# Reading an antibody interface on a DUF4180 protein

Our target was a DUF4180 domain-containing protein from Chlorobiaceae, the green sulfur bacteria; the chain shown may be one domain of it. Structures and outcomes alike were computed here, and nothing was measured in a laboratory.

Target sequence: MGIQYTLKIDGDILFVTASGSDESPSDVEEYTSALLKICLENGVRRALCDETAVTTSLNTLDTYEIGMFLSKTIPTWLKIAIVFDPDTSFDLRFFESLVVNRGQQIKIFADTGSAMTWLLD

The binder was an antibody Fv, a VH paired with a VL. Residues are numbered sequentially along each chain, not by an antibody scheme.

Starting design: VH: EVQLLESGGGLVQPGGSLRLSCAASGFTISSYAMSWVRQAPGKGLEWVSAILARVDIGYYADSVKGRFTISRDNSKNTLYLQMNSLRDEDTAVYYCAKEGEDGSGNALEDWGQGTLVTVSS VL: DIQMTQSPSSLSASVGDRVTITCQASQDIRKYLNWYQQRPGKAPKLLIFEATSLQTGVPSRFSGSGSGTDFTFTISSLQPEDIATYYCQQGSSPPLTFGQGTKLEIK

Predicted complex (target, then binder):
């Protein structure tokens, strides 16, 4: 398992703190599936995912495949804010554009404050 | 063309179990969110359960949660609804339905013909 | 849970009439409202998705409008084949919920 995480539910928001390494599309798919299951089981419609401690070695093709997976898999009624290390070399804007292509409420932020403001809007 | 064919309905006693099948053709069942919707005789439509696109995670109406399980077998291109602890109020025609490519609004684009489940002493 | 209330519950109209059915959500569902037609003895058929978008193959006499909590479904000129029950359905938040239906009959 390339990504480790801890969870807290407070109100109707799932808080996730993740760490480890995205080494393949399957690492992301496994992580995403686990989070979706928790959201659905607990009736939670919003999630804040702190991924600032997650490193990635994914190439451009992997990024495209993951973006398409998320855009098809995450339901449009689930609102997700993702916080990434602002110093990452990963093309966050390209990734974000792939994921929201089909109306998903997913957005990437450099800090938790901005992420929470958007998530609560 | 997209086709959905439900089967497995029948007469069952309260407390009994039944497994519904929905054979899909014209599309890959794992690529779309799928739903079960039921209609009691002379009544309106009631959503029962859905399974997410690309991951085998289901979610349920409160009236069936804990008793019904949605699943699919991708090798047979078939959706299932396992119904346990059946009650009189579960008597209905059960439809399977496919979400559209757009994903927005959870619109049910294609429907099967339905299969009748009768729960009676 | 989001409750969907349709009005009227039944309606009688003549061929050529303009028919209007309304649907009200118990909370804001933005544009995530779908309309279905169910002819007697048949499965439901999607007519309109996302409040205003006409599904492929659906005649242009059918239309939808609204956002937020108040939605309207219109048949501009009623045809004999439009005898059916019509349902709205919200897709904004699970559990997905339908209105109670509007039975349309032709005089």
């Amino acid at each position: 398992m390339g990504i480790q995480y801890t969870l807290k539910i407070d109100g109707d928001i799932l808080f996730v703190t993740a760490s480890g390494s995205d080494e393949s599309p399957s690492d992301v798919e496994e992580y995403t599936s686990a989070l979706l299951k928790i959201c659905l089981e607990n009736g939670v419609r919003r999630a804040l995912c702190d991924e600032t401690a997650v490193t990635t070695s994914l190439n451009t093709l992997d990024t495209y495949e993951i973006g398409m997976f998320l855009s098809k898999t995450i339901p449009t009624w689930l609102k997700i804010a993702i916080v990434f290390d602002p110093d990452t070399s990963f093309d966050l804007r390209f990734f974000e554009s792939l994921v929201v292509n089909r109306g998903q409420q997913i957005k990437i932020f450099a800090d938790t404050g901005s992420a929470m403001t958007w998530l609560l809007d | 063309e997209v086709q959905l064919l439900e089967s497995g309905g029948g007469l069952v006693q309260p407390g009994g179990s039944l497994r519904l099948s929905c054979a899909a053709s014209g599309f890959t069942i794992s690529s779309y969110a799928m739903s079960w919707v039921r209609q009691a005789p002379g009544k309106g439509l009631e959503w029962v359960s859905a399974i997410l696109a690309r991951v085998d995670i289901g979610y349920y109406a409160d009236s069936v949660k804990g008793r019904f399980t949605i699943s699919r077998d991708n090798s047979k291109n078939t959706l299932y609804l396992q119904m346990n602890s059946l009650r009189d109020e579960d008597t209905a025609v059960y439809y399977c339905a496919k979400e559209g490519e757009d994903g927005s609004g959870n619109a049910l684009e294609d429907w099967g013909q339905g299969t009748l489940v009768t729960v009676s002493s | 849970d989001i409750q969907m209330t349709q009005s009227p519950s039944s309606l009688s109209a003549s061929v050529g009439d303009r028919v209007t059915i309304t649907c009200q959500a118990s909370q804001d569902i933005r544009k995530y409202l779908n309309w279905y037609q169910q002819r007697p003895g048949k499965a439901p058929k999607l007519l309109i998705f996302e409040a205003t978008s006409l599904q492929t193959g659906v005649p242009s006499r059918f239309s939808g409008s609204g956002s937020g909590t108040d939605f309207t479904f219109t048949i501009s000129s009623l045809q004999p084949e439009d005898i059916a029950t019509y349902y709205c359905q919200q897709g904004s938040s699970p559990p997905l919920t339908f209105g109670q239906g509007t039975k349309l009959e032709i005089k």

The site on the target joined helices to loops. The helices offered Leu36, Leu40 and Phe69 as greasy surface, with Lys37, Lys72 and Arg102 as positive charges. The loops added Arg45, Pro75, Thr76, Trp77 and Gln105. In the starting model, CDR-H2 of VH covered much of the helical surface, while CDR-H3 and the VL reached toward the loops. Each variant below was built on the current lead, which at first was the starting design.

## The helical face under CDR-H2

The first variant paired two VH swaps, Ala53Leu + Ile57His. The modelled interface deteriorated badly, and the lead stood. Before the swaps, the backbone of Ala53 hydrogen-bonded to target Thr73, and Ile57 lay against Ser33, Leu36, Lys37 and Leu40. Afterward the model found no placement of the antibody it could trust, so there were no new contacts to compare. Polar histidine may suit the leucines less than isoleucine did, but the larger Leu53 arrived with it, and the two effects can't be separated.

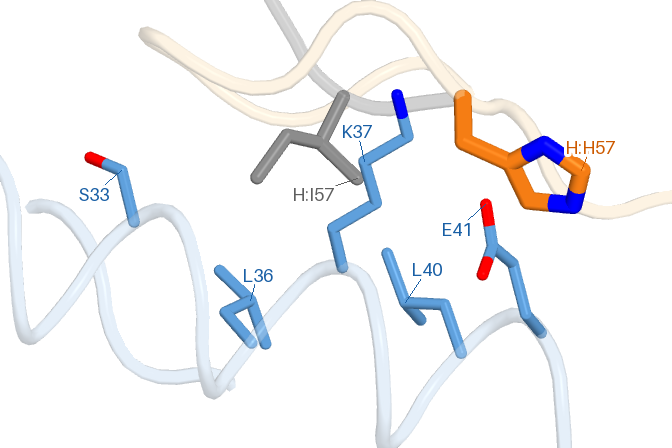
VH Ile57His, with the old side chain gray, the new one orange, and target residues Ser33, Leu36, Lys37, Leu40 and Glu41 blue. Only one of the repeated predictions is pictured each time, with dashes for its possible hydrogen bonds; the text counts only contacts that most of the models share.

Next came a single VH swap, Val55Ile, and it was predicted to diminish binding. The lead was kept. Val55 sat against Phe69 and Thr73 of the target; Ile55 held both and also met Ser33. The contact list therefore doesn't explain the loss. Perhaps the extra bulk fitted poorly there.

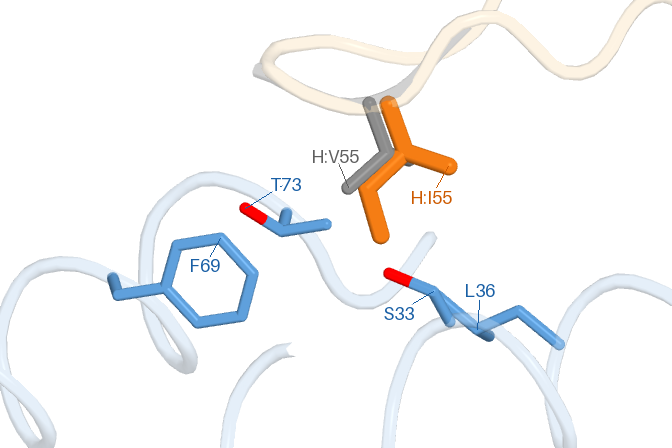
VH Val55Ile, shown with target residues Ser33, Leu36, Phe69 and Thr73.

## Around Trp77, where both chains meet

The following variant joined VH Tyr59Leu + VL Gly91Glu. Binding was predicted to diminish sharply, so neither swap was carried forward. In CDR-H2, Tyr59 had rested on target Leu40 and Trp77, while Gly91 in CDR-L3 only grazed Trp77. With both changed, the predicted complex lost any dependable arrangement. The pair removed an aromatic ring and added a negative charge, and nothing here tells us which mattered more.

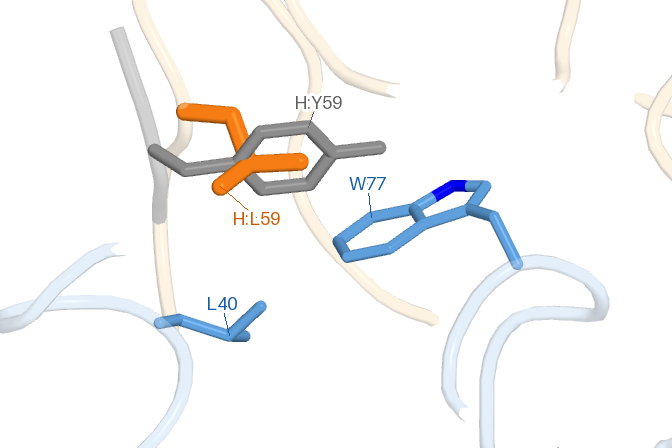
VH Tyr59Leu, shown with target residues Leu40 and Trp77.

Then a lone VL swap, Pro94Met: the modelled interface deteriorated severely, and the lead held its place. Pro94, in CDR-L3, had lain against target Trp77. With Met94, the model could not settle on a credible pose. Both side chains are nonpolar, so loss of greasiness is a poor explanation; proline's rigidity may have suited the broad tryptophan better than a flexible chain.

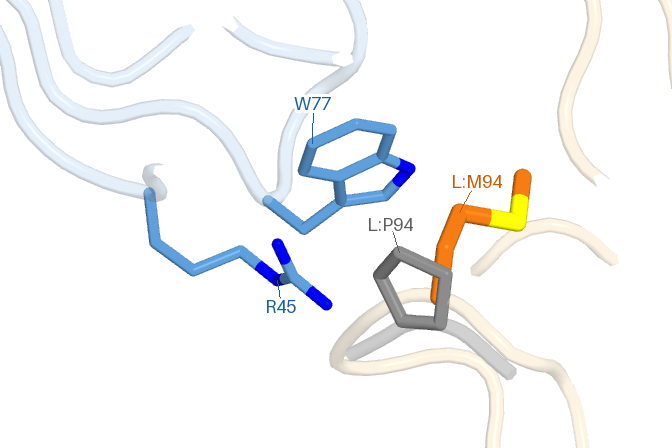
VL Pro94Met, laid onto the earlier design's pose, with target residues Arg45 and Trp77.

## The ground beside Lys72

With VH Arg54Ser, the prediction hardly moved, and the lead stayed as it was. Arg54, in CDR-H2, had touched Phe69 and Lys72 of the target, placing one positive charge near another. Ser54 kept only Phe69, though neighboring Ala53 now met Lys72. Relief from like charges may have been offset by the loss of a larger side chain's contact.

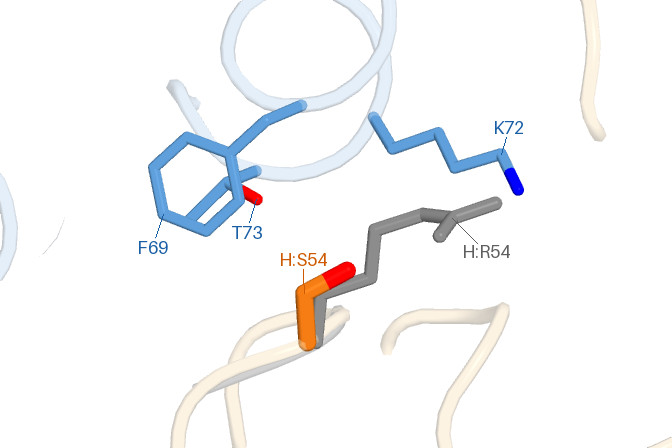
VH Arg54Ser, shown with target residues Phe69, Lys72 and Thr73.

The same position came up again in VH Arg54Lys + VL Ser92Val. This time the model predicted much weaker binding, and the lead was unchanged. Lys54 retained a positive charge near target Lys72, which could hardly have helped. Ser92, in CDR-L3, had made only slight contact with Trp77. Since no reliable pose emerged, the damage can't be assigned to either swap.

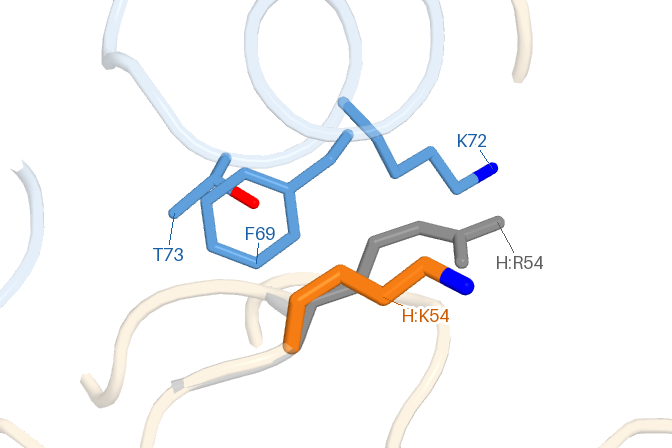
VH Arg54Lys, shown with target residues Phe69, Lys72 and Thr73.

VH Val55Leu + VL Pro94Gln followed, and the modelled interface fell apart, a large loss that left the lead in place. Val55 had contacted target Phe69 and Thr73; Pro94 had covered Trp77. Neither replacement could be placed with confidence. Polar glutamine may be a weaker partner for Trp77 than proline, but Leu55 changed alongside it, so the blame remains shared.

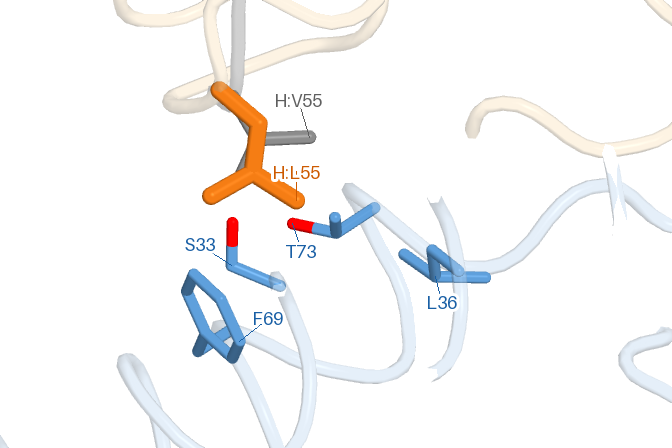
VH Val55Leu, shown with target residues Ser33, Leu36, Phe69 and Thr73.

Two more VH swaps came together, Arg54Leu + Asn106Gln, and the modelled interface improved. Both were carried forward into a new lead. Leu54 still touched target Phe69 and Lys72, now without a like charge. In CDR-H3, Asn106 had only skimmed Thr76 and Trp77, whereas Gln106 hydrogen-bonded to Trp77. The backbone of VH Ser31 also gained a hydrogen bond to Lys72, and Ala53 met that lysine too. A greasy, uncharged side chain at 54 may have suited this ground, but the gain belongs to the pair.

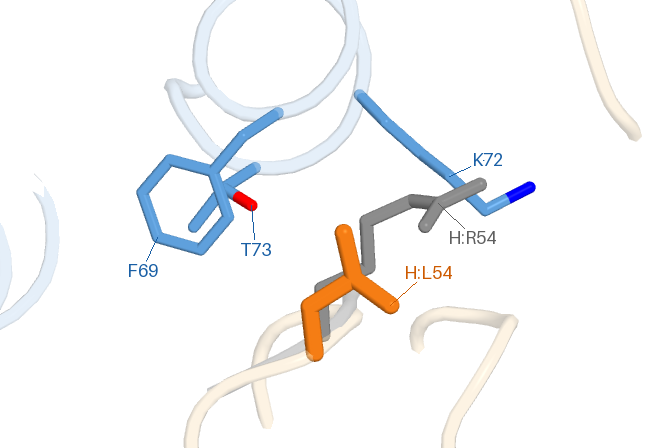
VH Arg54Leu, shown with target residues Phe69, Lys72 and Thr73.

## The CDR-H1 edge

On that new lead, the variant VH Ser31Trp + Ile57Gln was predicted to diminish binding, and was set aside. In CDR-H1, Trp31 kept the backbone hydrogen bond to target Lys72 and added side-chain contact with it. Over in CDR-H2, Gln57 held Lys37 and Leu40 but let go of Ser33 and Leu36, although Val55 picked up Ser33. A polar side chain at 57 was probably less at home among leucines, but the swaps were not tested apart.

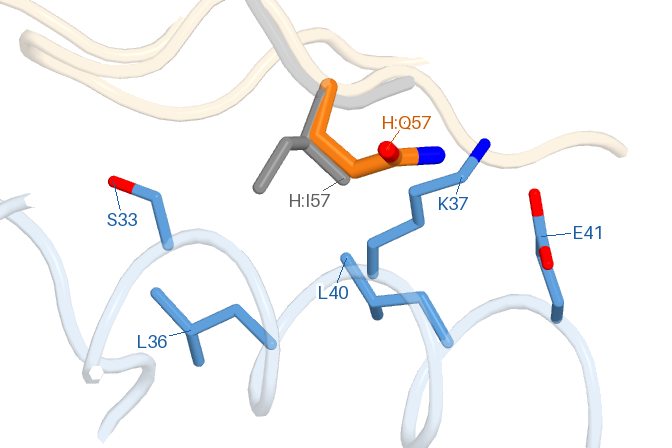
VH Ile57Gln, shown with target residues Ser33, Leu36, Lys37, Leu40 and Glu41.

VH Ser31Asp + Gly100Pro left predicted binding essentially level, so the current lead continued. Asp31 kept the same backbone hydrogen bond to target Lys72. Its negative charge might have been expected to help beside a lysine, yet no new contact appeared, and Ala53 lost its own touch on Lys72. Residue 100, in CDR-H3, had no lasting contact with the target before or after.

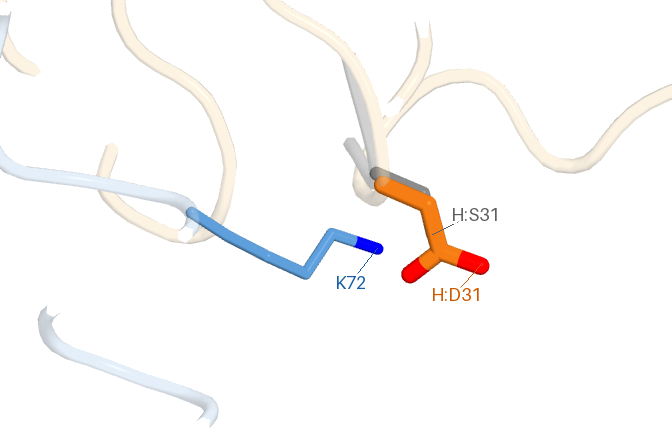
VH Ser31Asp, shown with target residue Lys72.

## The loops facing CDR-H3 and VL

A triple variant, VH Ala107Ile + VL Tyr32Arg + VL Ser93Gly, was predicted to boost binding, and all three swaps entered the lead. The contacts don't explain why. Residue 107, in CDR-H3, made no lasting target contact in either form. In CDR-L1, Tyr32 had grazed Gly103, while Arg32 brushed Thr76, Trp77 and Gln105. In CDR-L3, Gly93 gave up serine's hydrogen bond to Arg45, and VH Ile57 lost Leu36. The benefit belongs to the set, not to any one member.

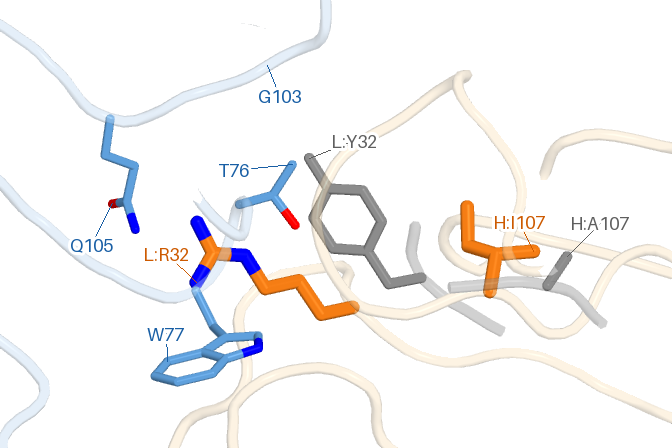
VL Tyr32Arg and VH Ala107Ile, shown with target residues Thr76, Trp77, Gly103 and Gln105.

VH Tyr59Leu returned, now with VH Asp102Glu, and again the modelled interface deteriorated greatly. The lead was retained. Leu59 still reached target Leu40 and Trp77, so the loss was not one of contact partners there; leucine does lack tyrosine's ring and hydroxyl. In CDR-H3, Asp102 had lightly touched Arg102, and Glu102 had no stable contact, despite its equal charge. The two swaps remain entangled.

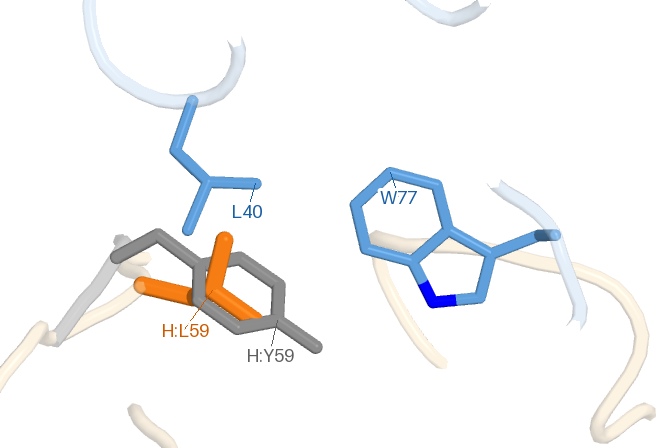
VH Tyr59Leu, shown with target residues Leu40 and Trp77.

VL Gly91Ile was tried alone, and the modelled interface improved. Ile91 joined the lead. In CDR-L3, it made only glancing contact with target Thr76 and Trp77. The clearer changes were in VH: Tyr59 gained a hydrogen bond to Trp77, and Gln106 gained hydrogen bonds to both the side chain and the backbone of Thr76. The added greasy bulk may have helped indirectly, by steadying the neighboring loops.

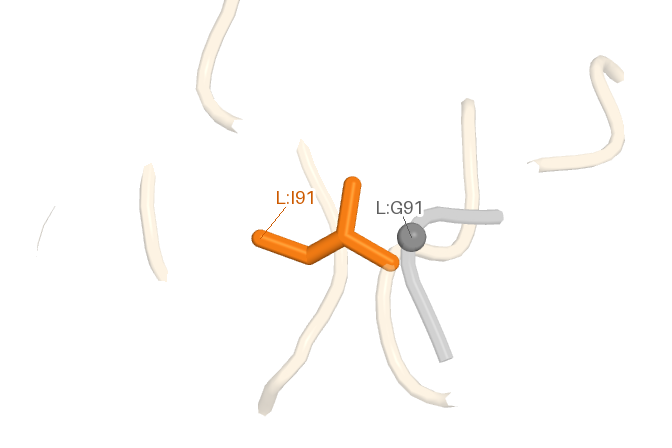
VL Gly91Ile, with no target residue close enough to be drawn.

Finally, VH Val55Thr + VH Asp102Gln + VL Arg32Ser was predicted to diminish binding, and the lead survived. Thr55 only skimmed target Ser33 and Thr73, losing Phe69. Asp102 had by then formed a salt bridge with Arg102, which uncharged Gln102 could not make. Arg32 had hydrogen-bonded to Thr76; Ser32 did not reach the target. The new hydrogen bonds from Tyr59 and Gln106 vanished too, though VH Ser104 met Thr76. Losing the charge pair plausibly hurt, but three swaps share the result.

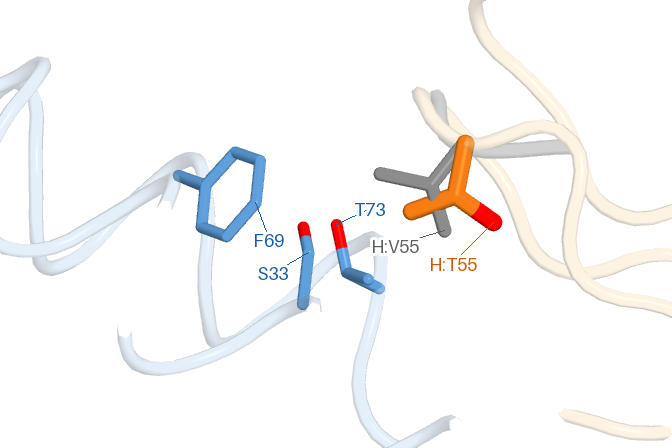
VH Val55Thr, shown with target residues Ser33, Phe69 and Thr73.

## The design that remained

The overall best was the lead carrying VH Arg54Leu, Asn106Gln and Ala107Ile with VL Tyr32Arg, Gly91Ile and Ser93Gly. Its predicted binding was far better than the starting design's, and its modelled interface was confident.

Final design: VH: EVQLLESGGGLVQPGGSLRLSCAASGFTISSYAMSWVRQAPGKGLEWVSAILALVDIGYYADSVKGRFTISRDNSKNTLYLQMNSLRDEDTAVYYCAKEGEDGSGQILEDWGQGTLVTVSS VL: DIQMTQSPSSLSASVGDRVTITCQASQDIRKRLNWYQQRPGKAPKLLIFEATSLQTGVPSRFSGSGSGTDFTFTISSLQPEDIATYYCQQISGPPLTFGQGTKLEIK

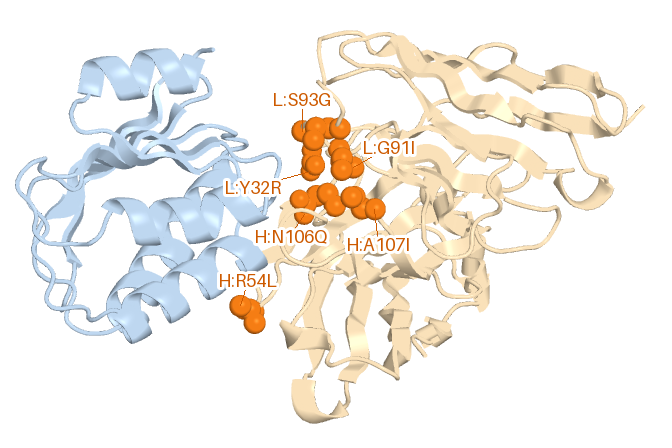
The whole final complex, with the target pale blue, the binder pale orange, and side chains that differ from the start as orange spheres.

## What this target wants from a binder

The predictions favored a greasy CDR-H2 against the helices: VH Leu52, never swapped, with Leu54, Val55 and Ile57. At 55, valine outdid isoleucine in a clean comparison; leucine and threonine also lost, but in company. At 57, polar replacements appeared only in losing combinations. At 54, leucine came with a gain, serine made no difference, and lysine is best avoided, though its test was shared.

Around Trp77, the predictions favored tyrosine at VH 59 and, more firmly, proline at VL 94, where methionine failed alone. Isoleucine at VL 91 helped on its own, while glutamate there appeared only in a losing pair. Toward the loops, VH Gln106 and VL Arg32 offered hydrogen bonds to Thr76, and VH Asp102 offered a negative charge to Arg102; support for each came from combined swaps. At VH 31, neither tryptophan nor aspartate brought a gain, so added contact or charge beside Lys72 was no guarantee of better predicted binding.